Biochemist: The target is a bacterial zinc resistance-associated protein: MKLLFVLLLPIAIPAFAQPPHGDHHQPHHGHQQLGHGHAHGAGAHAPYAGLEERSIKALSEQEIKDLRAGRGMAMALAAELNGYPGPLHTLELARELELTPEQEQRTRQLFAEMQQEAGRLGEKLVDAEEALDRLFREQEATPDSVLKASMEAAELRGQLRATHLLSHLEMMAVLSPEQVERYNTLRGYR

The starting minibinder is: MSSPTDADSDRLEELIQKLKDQGPDFAEDYFELMDFLEEMMAQATAMGEDPSELEQLAQSISRYSI

Co-folded model of the target and the binder:
């Protein structure tokens, strides 16, 4: 019961990261309904009730923090799930992969560089989403201004996703083919 | 209750919140949380309890960190 509740509330999957098919708790786990607003006491007709109090209506406070901190936010699944190890999980498996000190140092450097760039782009994306929110909040939205603001946000999202994906691509120059195979086995992809 | 004690549940919530608070060393906070989840799953299995909720939580955190 408590564990399922914790999984649903604090780790809720961001909308752009695709919802899972399952639910959580014992009976703590449950995505019996994976709606926005976490069922904030609103009926089934009001899945967004309470979200109008957000500073940027399209972003939760946690998403804003994660964007600014360069968190993964499931942006690199296309690399990870197609056999391209990521730097964070490579460090997690450093002993099992028998990383050399040079490989570990390079992996830490790649992770830090990726987080710095992702944080920079994440800050710009938060600003772009706020600008889009402001058009509607100030009743200044026009078809042209909405298209321009939406395309700016989309470009930043693409650059941010690419930053995470490129860190996985760069790991292929750090790890041996045997270490890559070992990583994928340990992660359960084979 | 299938897996954690109240103290284990409190510790798990603390570690999750620490990760969400965006501390200066995300990797260290992430590894500490994942190590604790592995310990909880091993304990559940050793007691003949179903670890699947803990496994789902670990998978969600790991996927989100990608």

Every structure and change in binding we discuss is a prediction, and none is a measurement.

Could changing the binder's S to T at position 3, F to Y at position 26 and A to D at position 27 weaken the interaction?

Structural biologist: Yes, it is predicted to weaken, so we keep the starting design. There, binder S3 has no lasting contact, F26 rests against target R71, L88 and F111, and A27 grazes the latter two. The variant cannot be placed reliably. Aspartate's charge may suit those hydrophobic neighbours poorly, but this variant cannot separate the edits.

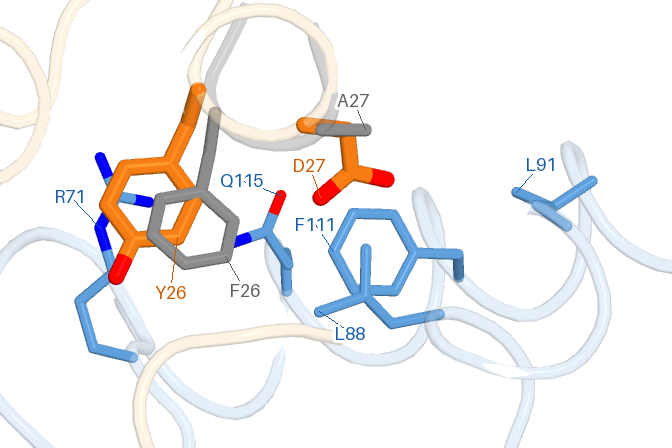
F to Y at position 26 and A to D at position 27, overlaid on the earlier pose, with old side chains gray, new ones orange and target residues including R71, L88 and F111 blue. Only one of the repeated predictions is pictured each time, with dashes for its possible hydrogen bonds; the text goes by what most predictions agree on, which may be fewer bonds.

Biochemist: Is E to N at position 53 with Q to Y at position 56 a gain-of-binding variant?

Structural biologist: No, predicted binding is about the same, and neither edit is kept. Both lie in helix 3. The binder shifts, and N53 meets target L7 where E53 only brushed target L3. Neither side chain at binder position 56 finds a steady partner.

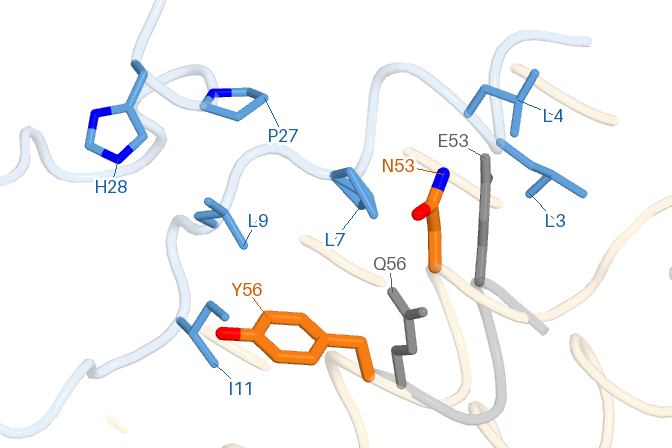
E to N at position 53 and Q to Y at position 56, with target L3, L4 and L7.

Biochemist: How does predicted affinity change with E to N at position 53 alone?

Structural biologist: It holds steady, so the starting design stays. Binder position 53 gives up its faint touch on target L3. As the pose shifts, binder F26 leaves target L88 and binder R63 leaves target L77, apparently at little cost.

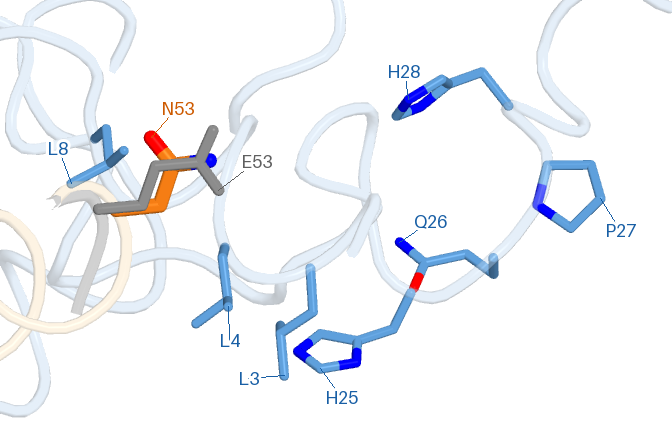
E to N at position 53, with target L3, L4 and L8.

Biochemist: Could F to Y at position 26, by itself, weaken the interaction?

Structural biologist: Unlikely; it is predicted to strengthen it, making this the best design so far. In helix 2, binder F26 lay against target R71, L88 and F111, while Y26, in a shifted pose, retains only R71. Tyrosine keeps the ring and adds a hydroxyl, but these contacts don't explain the gain. The first variant's loss now seems to involve its other edits.

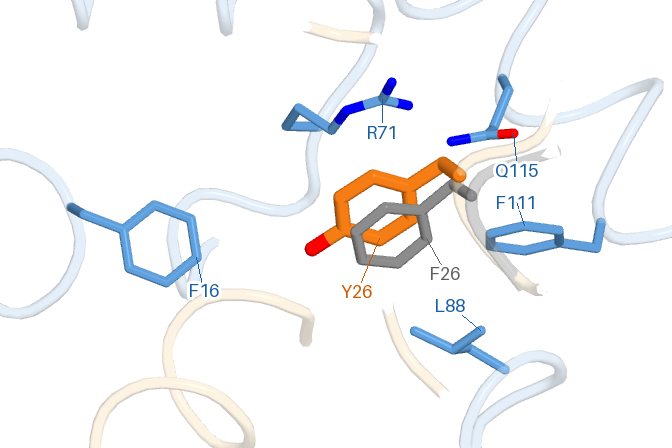
F to Y at position 26, with target R71, L88 and F111.

Biochemist: Should Y to K at position 30 with M to H at position 40 count as a gain-of-binding variant?

Structural biologist: No, predicted binding drops sharply, and both edits are discarded. In helix 2, binder Y30 lies against target L88, H89 and E92, while binder M40 just reaches target V6. The variant has no dependable pose. Lysine could in principle pair with the glutamate, but probably cannot replace a broad ring against leucine and histidine.

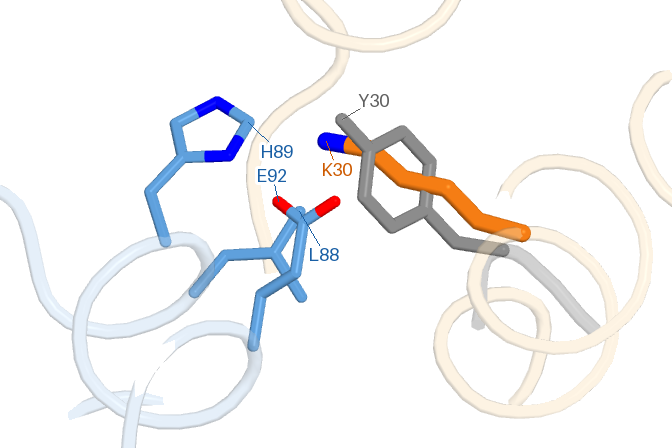
Y to K at position 30, overlaid on the earlier pose, with target L88, H89 and E92.

Biochemist: Describe the change in predicted affinity from S to Y at position 9, Q to E at position 22 and S to M at position 65.

Structural biologist: Predicted affinity rises, and this becomes the best design so far. Binder S9 grazed target K2 and F5; Y9 rests on target M1. Binder loop residue Q22 hydrogen-bonded to target D66 and R71 and touched A69, whereas E22 has just a backbone hydrogen bond to R71. Binder S65 skimmed target G72, L88 and H89; M65 settles against that leucine, a reasonable hydrophobic match.

The pose also shifts: binder L19 gains a backbone hydrogen bond to target R71, binder D21 a salt bridge to target K65, and binder A27 contact with target F111. No single edit can take the credit.

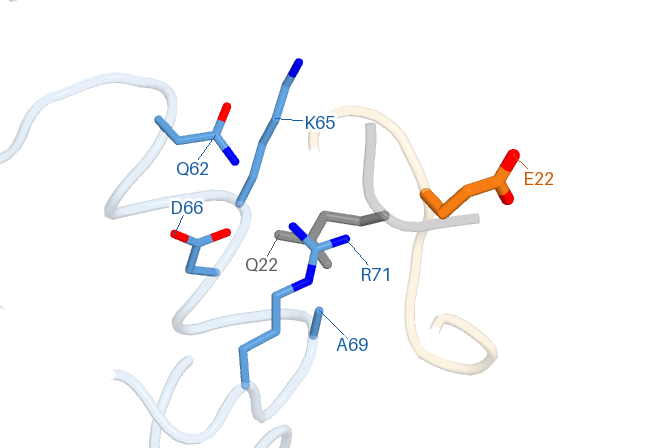
Q to E at position 22, with target D66, A69 and R71.

Biochemist: Could P to W at position 4 weaken the interaction?

Structural biologist: Unlikely; it is expected to stay similar, and proline stays. In the binder's opening loop, P4 has no stable partner and W4 only grazes target M1, so the large ring seems to find little to cover.

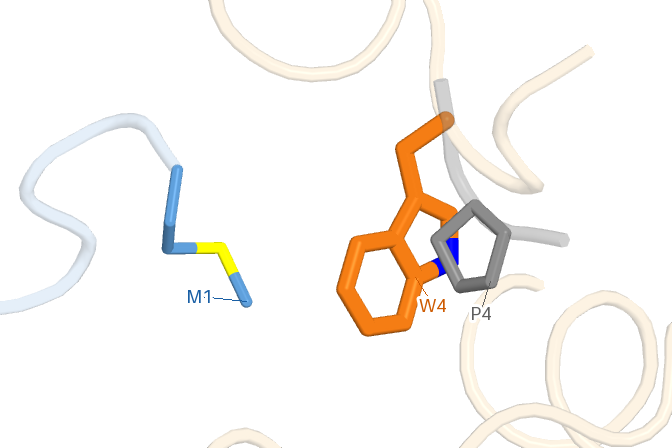
P to W at position 4, with target M1.

Biochemist: Does K to R at position 20 with Y to K at position 30 gain binding?

Structural biologist: No, the predicted loss is large, and neither is kept. Binder K20, in helix 1, contacts target I11 and Q62, with a backbone hydrogen bond to the latter. Binder Y30 by now hydrogen-bonds to target H89 and E92 besides its packing. The new contacts are too uncertain to describe. Arginine preserves the charge at position 20, so suspicion falls on the lost tyrosine, shared with the earlier steep drop.

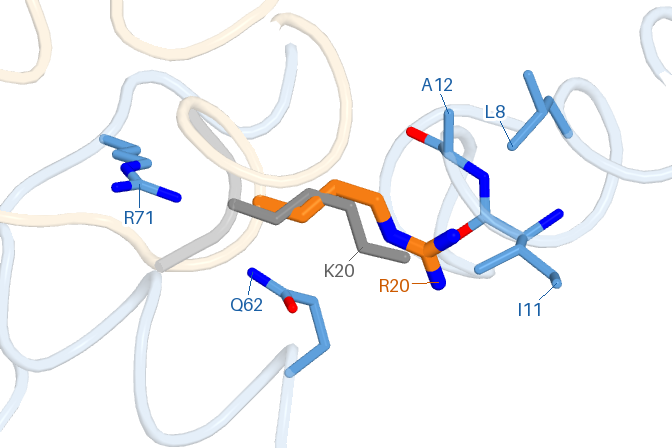
K to R at position 20, overlaid on the earlier pose, with target I11, Q62 and R71.

Biochemist: What happens to predicted affinity with E to D at position 53?

Structural biologist: It holds steady, and the edit is not adopted. The shorter acid lies against target L4 instead of F5. Exchanging one hydrophobic neighbour for another probably offers a charged side chain little.

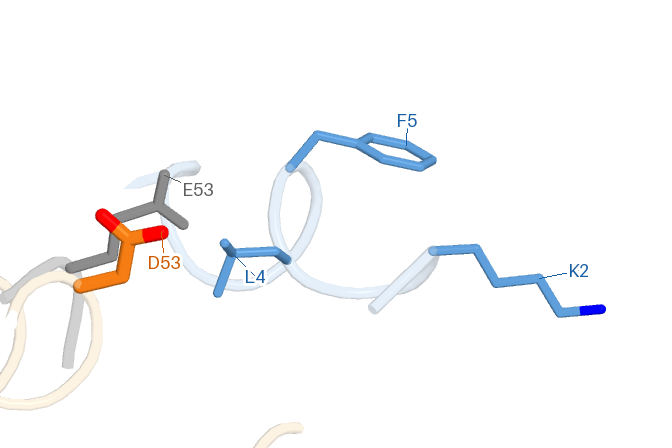
E to D at position 53, with target K2, L4 and F5.

Biochemist: Could D to N at position 25 with Y to N at position 30 weaken the interaction?

Structural biologist: Yes, it is predicted to weaken greatly, so both are dropped. No trustworthy pose emerges. Binder loop residue D25 only brushed target Q115, whereas binder Y30 engaged target L88, H89 and E92. Asparagine can form hydrogen bonds, but it lacks tyrosine's reach and ring, which seems the likelier cause.

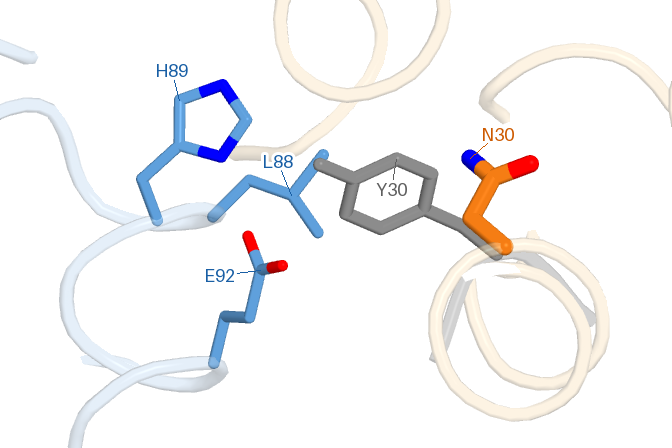
Y to N at position 30, overlaid on the earlier pose, with target L88, H89 and E92.

Biochemist: Do D to N at position 10, E to D at position 53 and L to P at position 54 make a gain-of-binding variant?

Structural biologist: No, modelled binding is far weaker, and none carries forward. Binder D10 and L54 had no lasting target contact, and E53 lay against target F5; the variant's placement is uncertain. Since aspartate at position 53 was neutral alone, I suspect the proline, which lacks a backbone amide hydrogen and could disrupt helix 3.

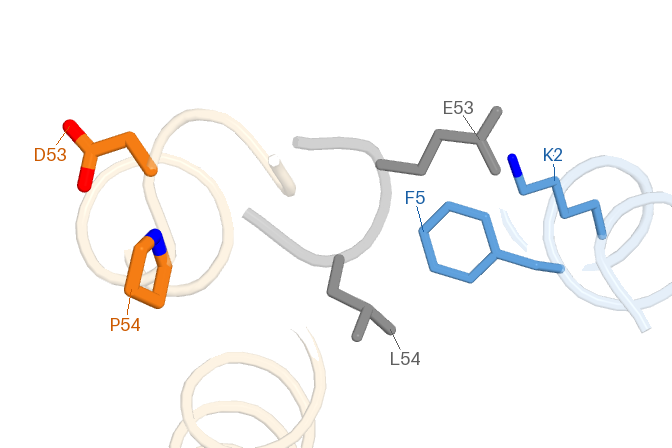
E to D at position 53 and L to P at position 54, overlaid on the earlier pose, with target K2 and F5.

Biochemist: Describe the change in predicted affinity from E to S at position 22 and S to A at position 60.

Structural biologist: Predicted affinity rises, giving a new best design so far. Binder S22 keeps the backbone hydrogen bond to target R71 and adds one through its small hydroxyl side chain. Binder Y26 gains contact with target G70, and binder M65 with target R71. Position 60 has no steady target partner either way, though alanine may stabilize helix 3, so either edit could contribute.

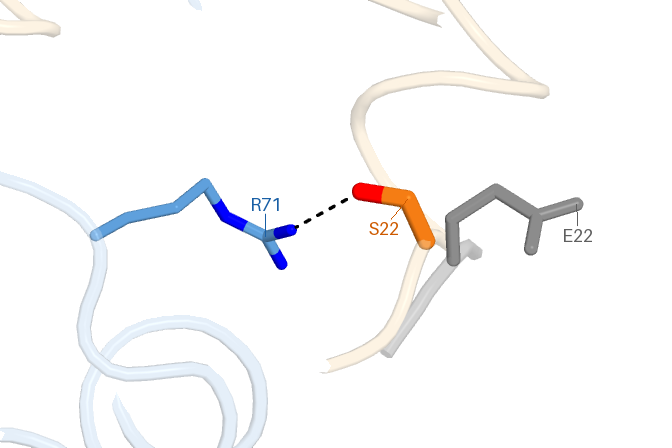
E to S at position 22, with target R71.

Biochemist: Could Y to L at position 30 weaken the interaction?

Structural biologist: Yes, weaker binding is expected, so tyrosine stays. Leucine still meets target L88 but loses the packing and hydrogen bonds with target H89 and E92. Binder M34 picks up target E92, while binder M65 leaves target L88. This isolated edit suggests that hydrophobic bulk does only part of tyrosine's job.

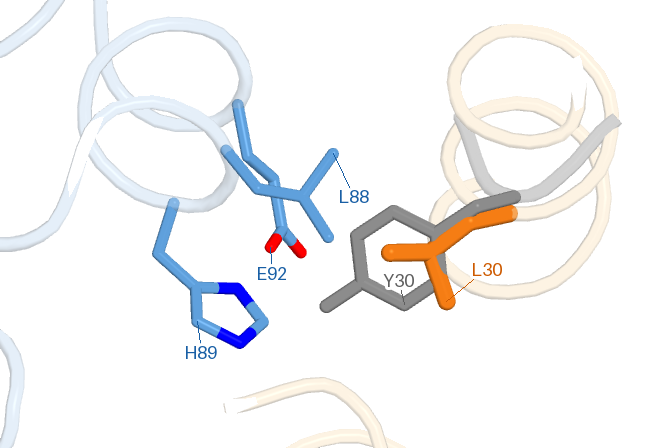
Y to L at position 30, with target L88, H89 and E92.

Biochemist: Is there a gain of binding from Y to R at position 9, L to R at position 12 and L to M at position 19?

Structural biologist: No, a loss is predicted, and these helix 1 edits are set aside. The pose shifts and binder position 9 loses its light touch on target K2. Position 12 has no lasting target contact before or after, and M19 preserves the backbone hydrogen bond to target R71. The contacts explain little; replacing leucine with charged arginine might unsettle the binder's own fold.

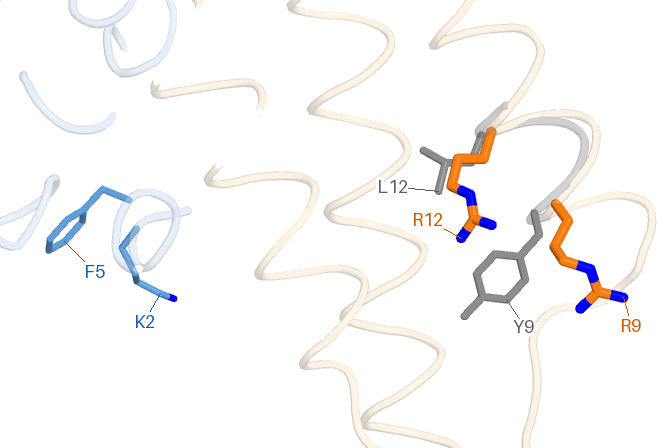
Y to R at position 9 and L to R at position 12, with target K2 and F5.

Biochemist: How does predicted affinity respond to P to D at position 24 with F to L at position 31?

Structural biologist: It falls, so neither is kept. Binder L31, in helix 2, retains target L91 and E92 but misses L88, which phenylalanine reached. Binder loop residue P24 grazed target A69 and Q115; D24 forms a backbone hydrogen bond to Q115. Binder G23 and Y26 also gain that partner, and binder M34 meets target E92, but binder S22 loses its side-chain bond to target R71. The losses seem to outweigh the additions, though either edit could be responsible.

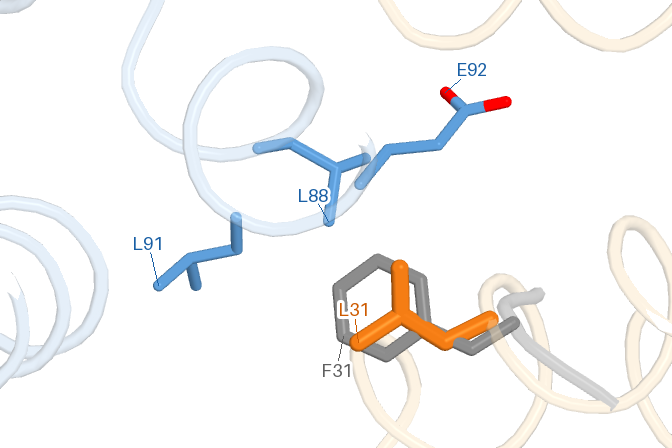
F to L at position 31, with target L88, L91 and E92.

Biochemist: Could Y to V at position 26, F to R at position 31 and M to W at position 65 weaken the interaction?

Structural biologist: Yes, the predicted weakening is large, and none is retained. Binder Y26 covered target A69, G70, R71 and F111, hydrogen-bonding to G70's backbone; valine meets only target L88 and F111. Binder R31 gives up target L88 and L91, though it hydrogen-bonds to target E92's backbone and forms a salt bridge with target E96. Binder W65 trades packing against target R71 and L88 for a backbone hydrogen bond to target H89.

Binder A27 gains target L91, but binder L19, K20 and S22 lose hydrogen bonds to target R71 or Q62. The new contacts apparently cannot make up for such widespread losses.

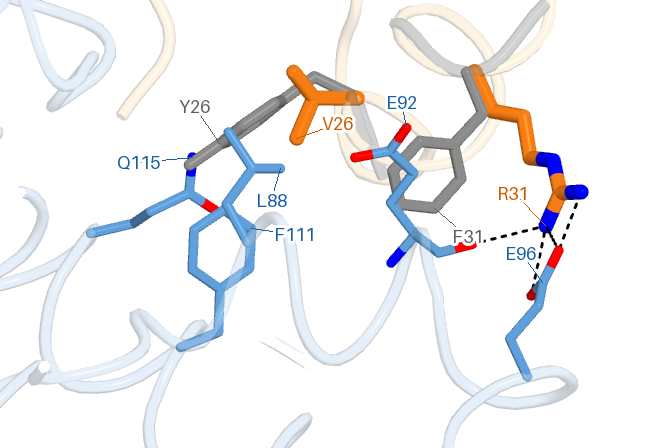
Y to V at position 26 and F to R at position 31, with the old binder overlaid on the new pose beside target L88, E92, E96 and F111.

Biochemist: Which design ranks best overall?

Structural biologist: The one carrying Y9, S22, Y26, A60 and M65, whose predicted binding is far better than the starting design's: MSSPTDADYDRLEELIQKLKDSGPDYAEDYFELMDFLEEMMAQATAMGEDPSELEQLAQAISRYMI

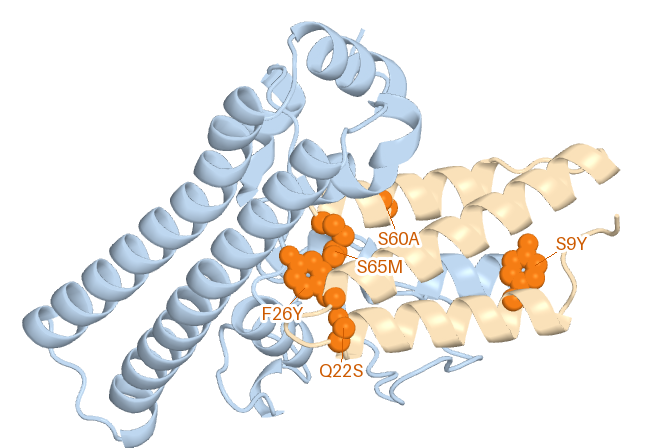
The whole final complex, with the target pale blue, the binder pale orange and side chains that differ from the start as orange spheres.

Biochemist: What does this target want from a binder?

Structural biologist: The predictions favor aromatic side chains on helix 2. Single edits support binder Y30, which combines packing and hydrogen bonding across target L88, H89 and E92, and binder Y26, beside target G70, R71 and F111. Combined edits suggest phenylalanine at position 31 against target L88 and L91, a small hydroxyl at position 22 for target R71, and flexible, hydrophobic methionine at position 65 against target R71 and L88. In the confidently modelled final complex, binder Y64 also pairs with the backbone of target M73 and A74, and binder R63 and I66 cover target L77, though no variant tests them.

The predictions disfavor replacing those aromatics and, less certainly, putting aspartate at position 27, arginine at position 12 or proline within helix 3. The edits at positions 4, 53 and 56 offer little by themselves.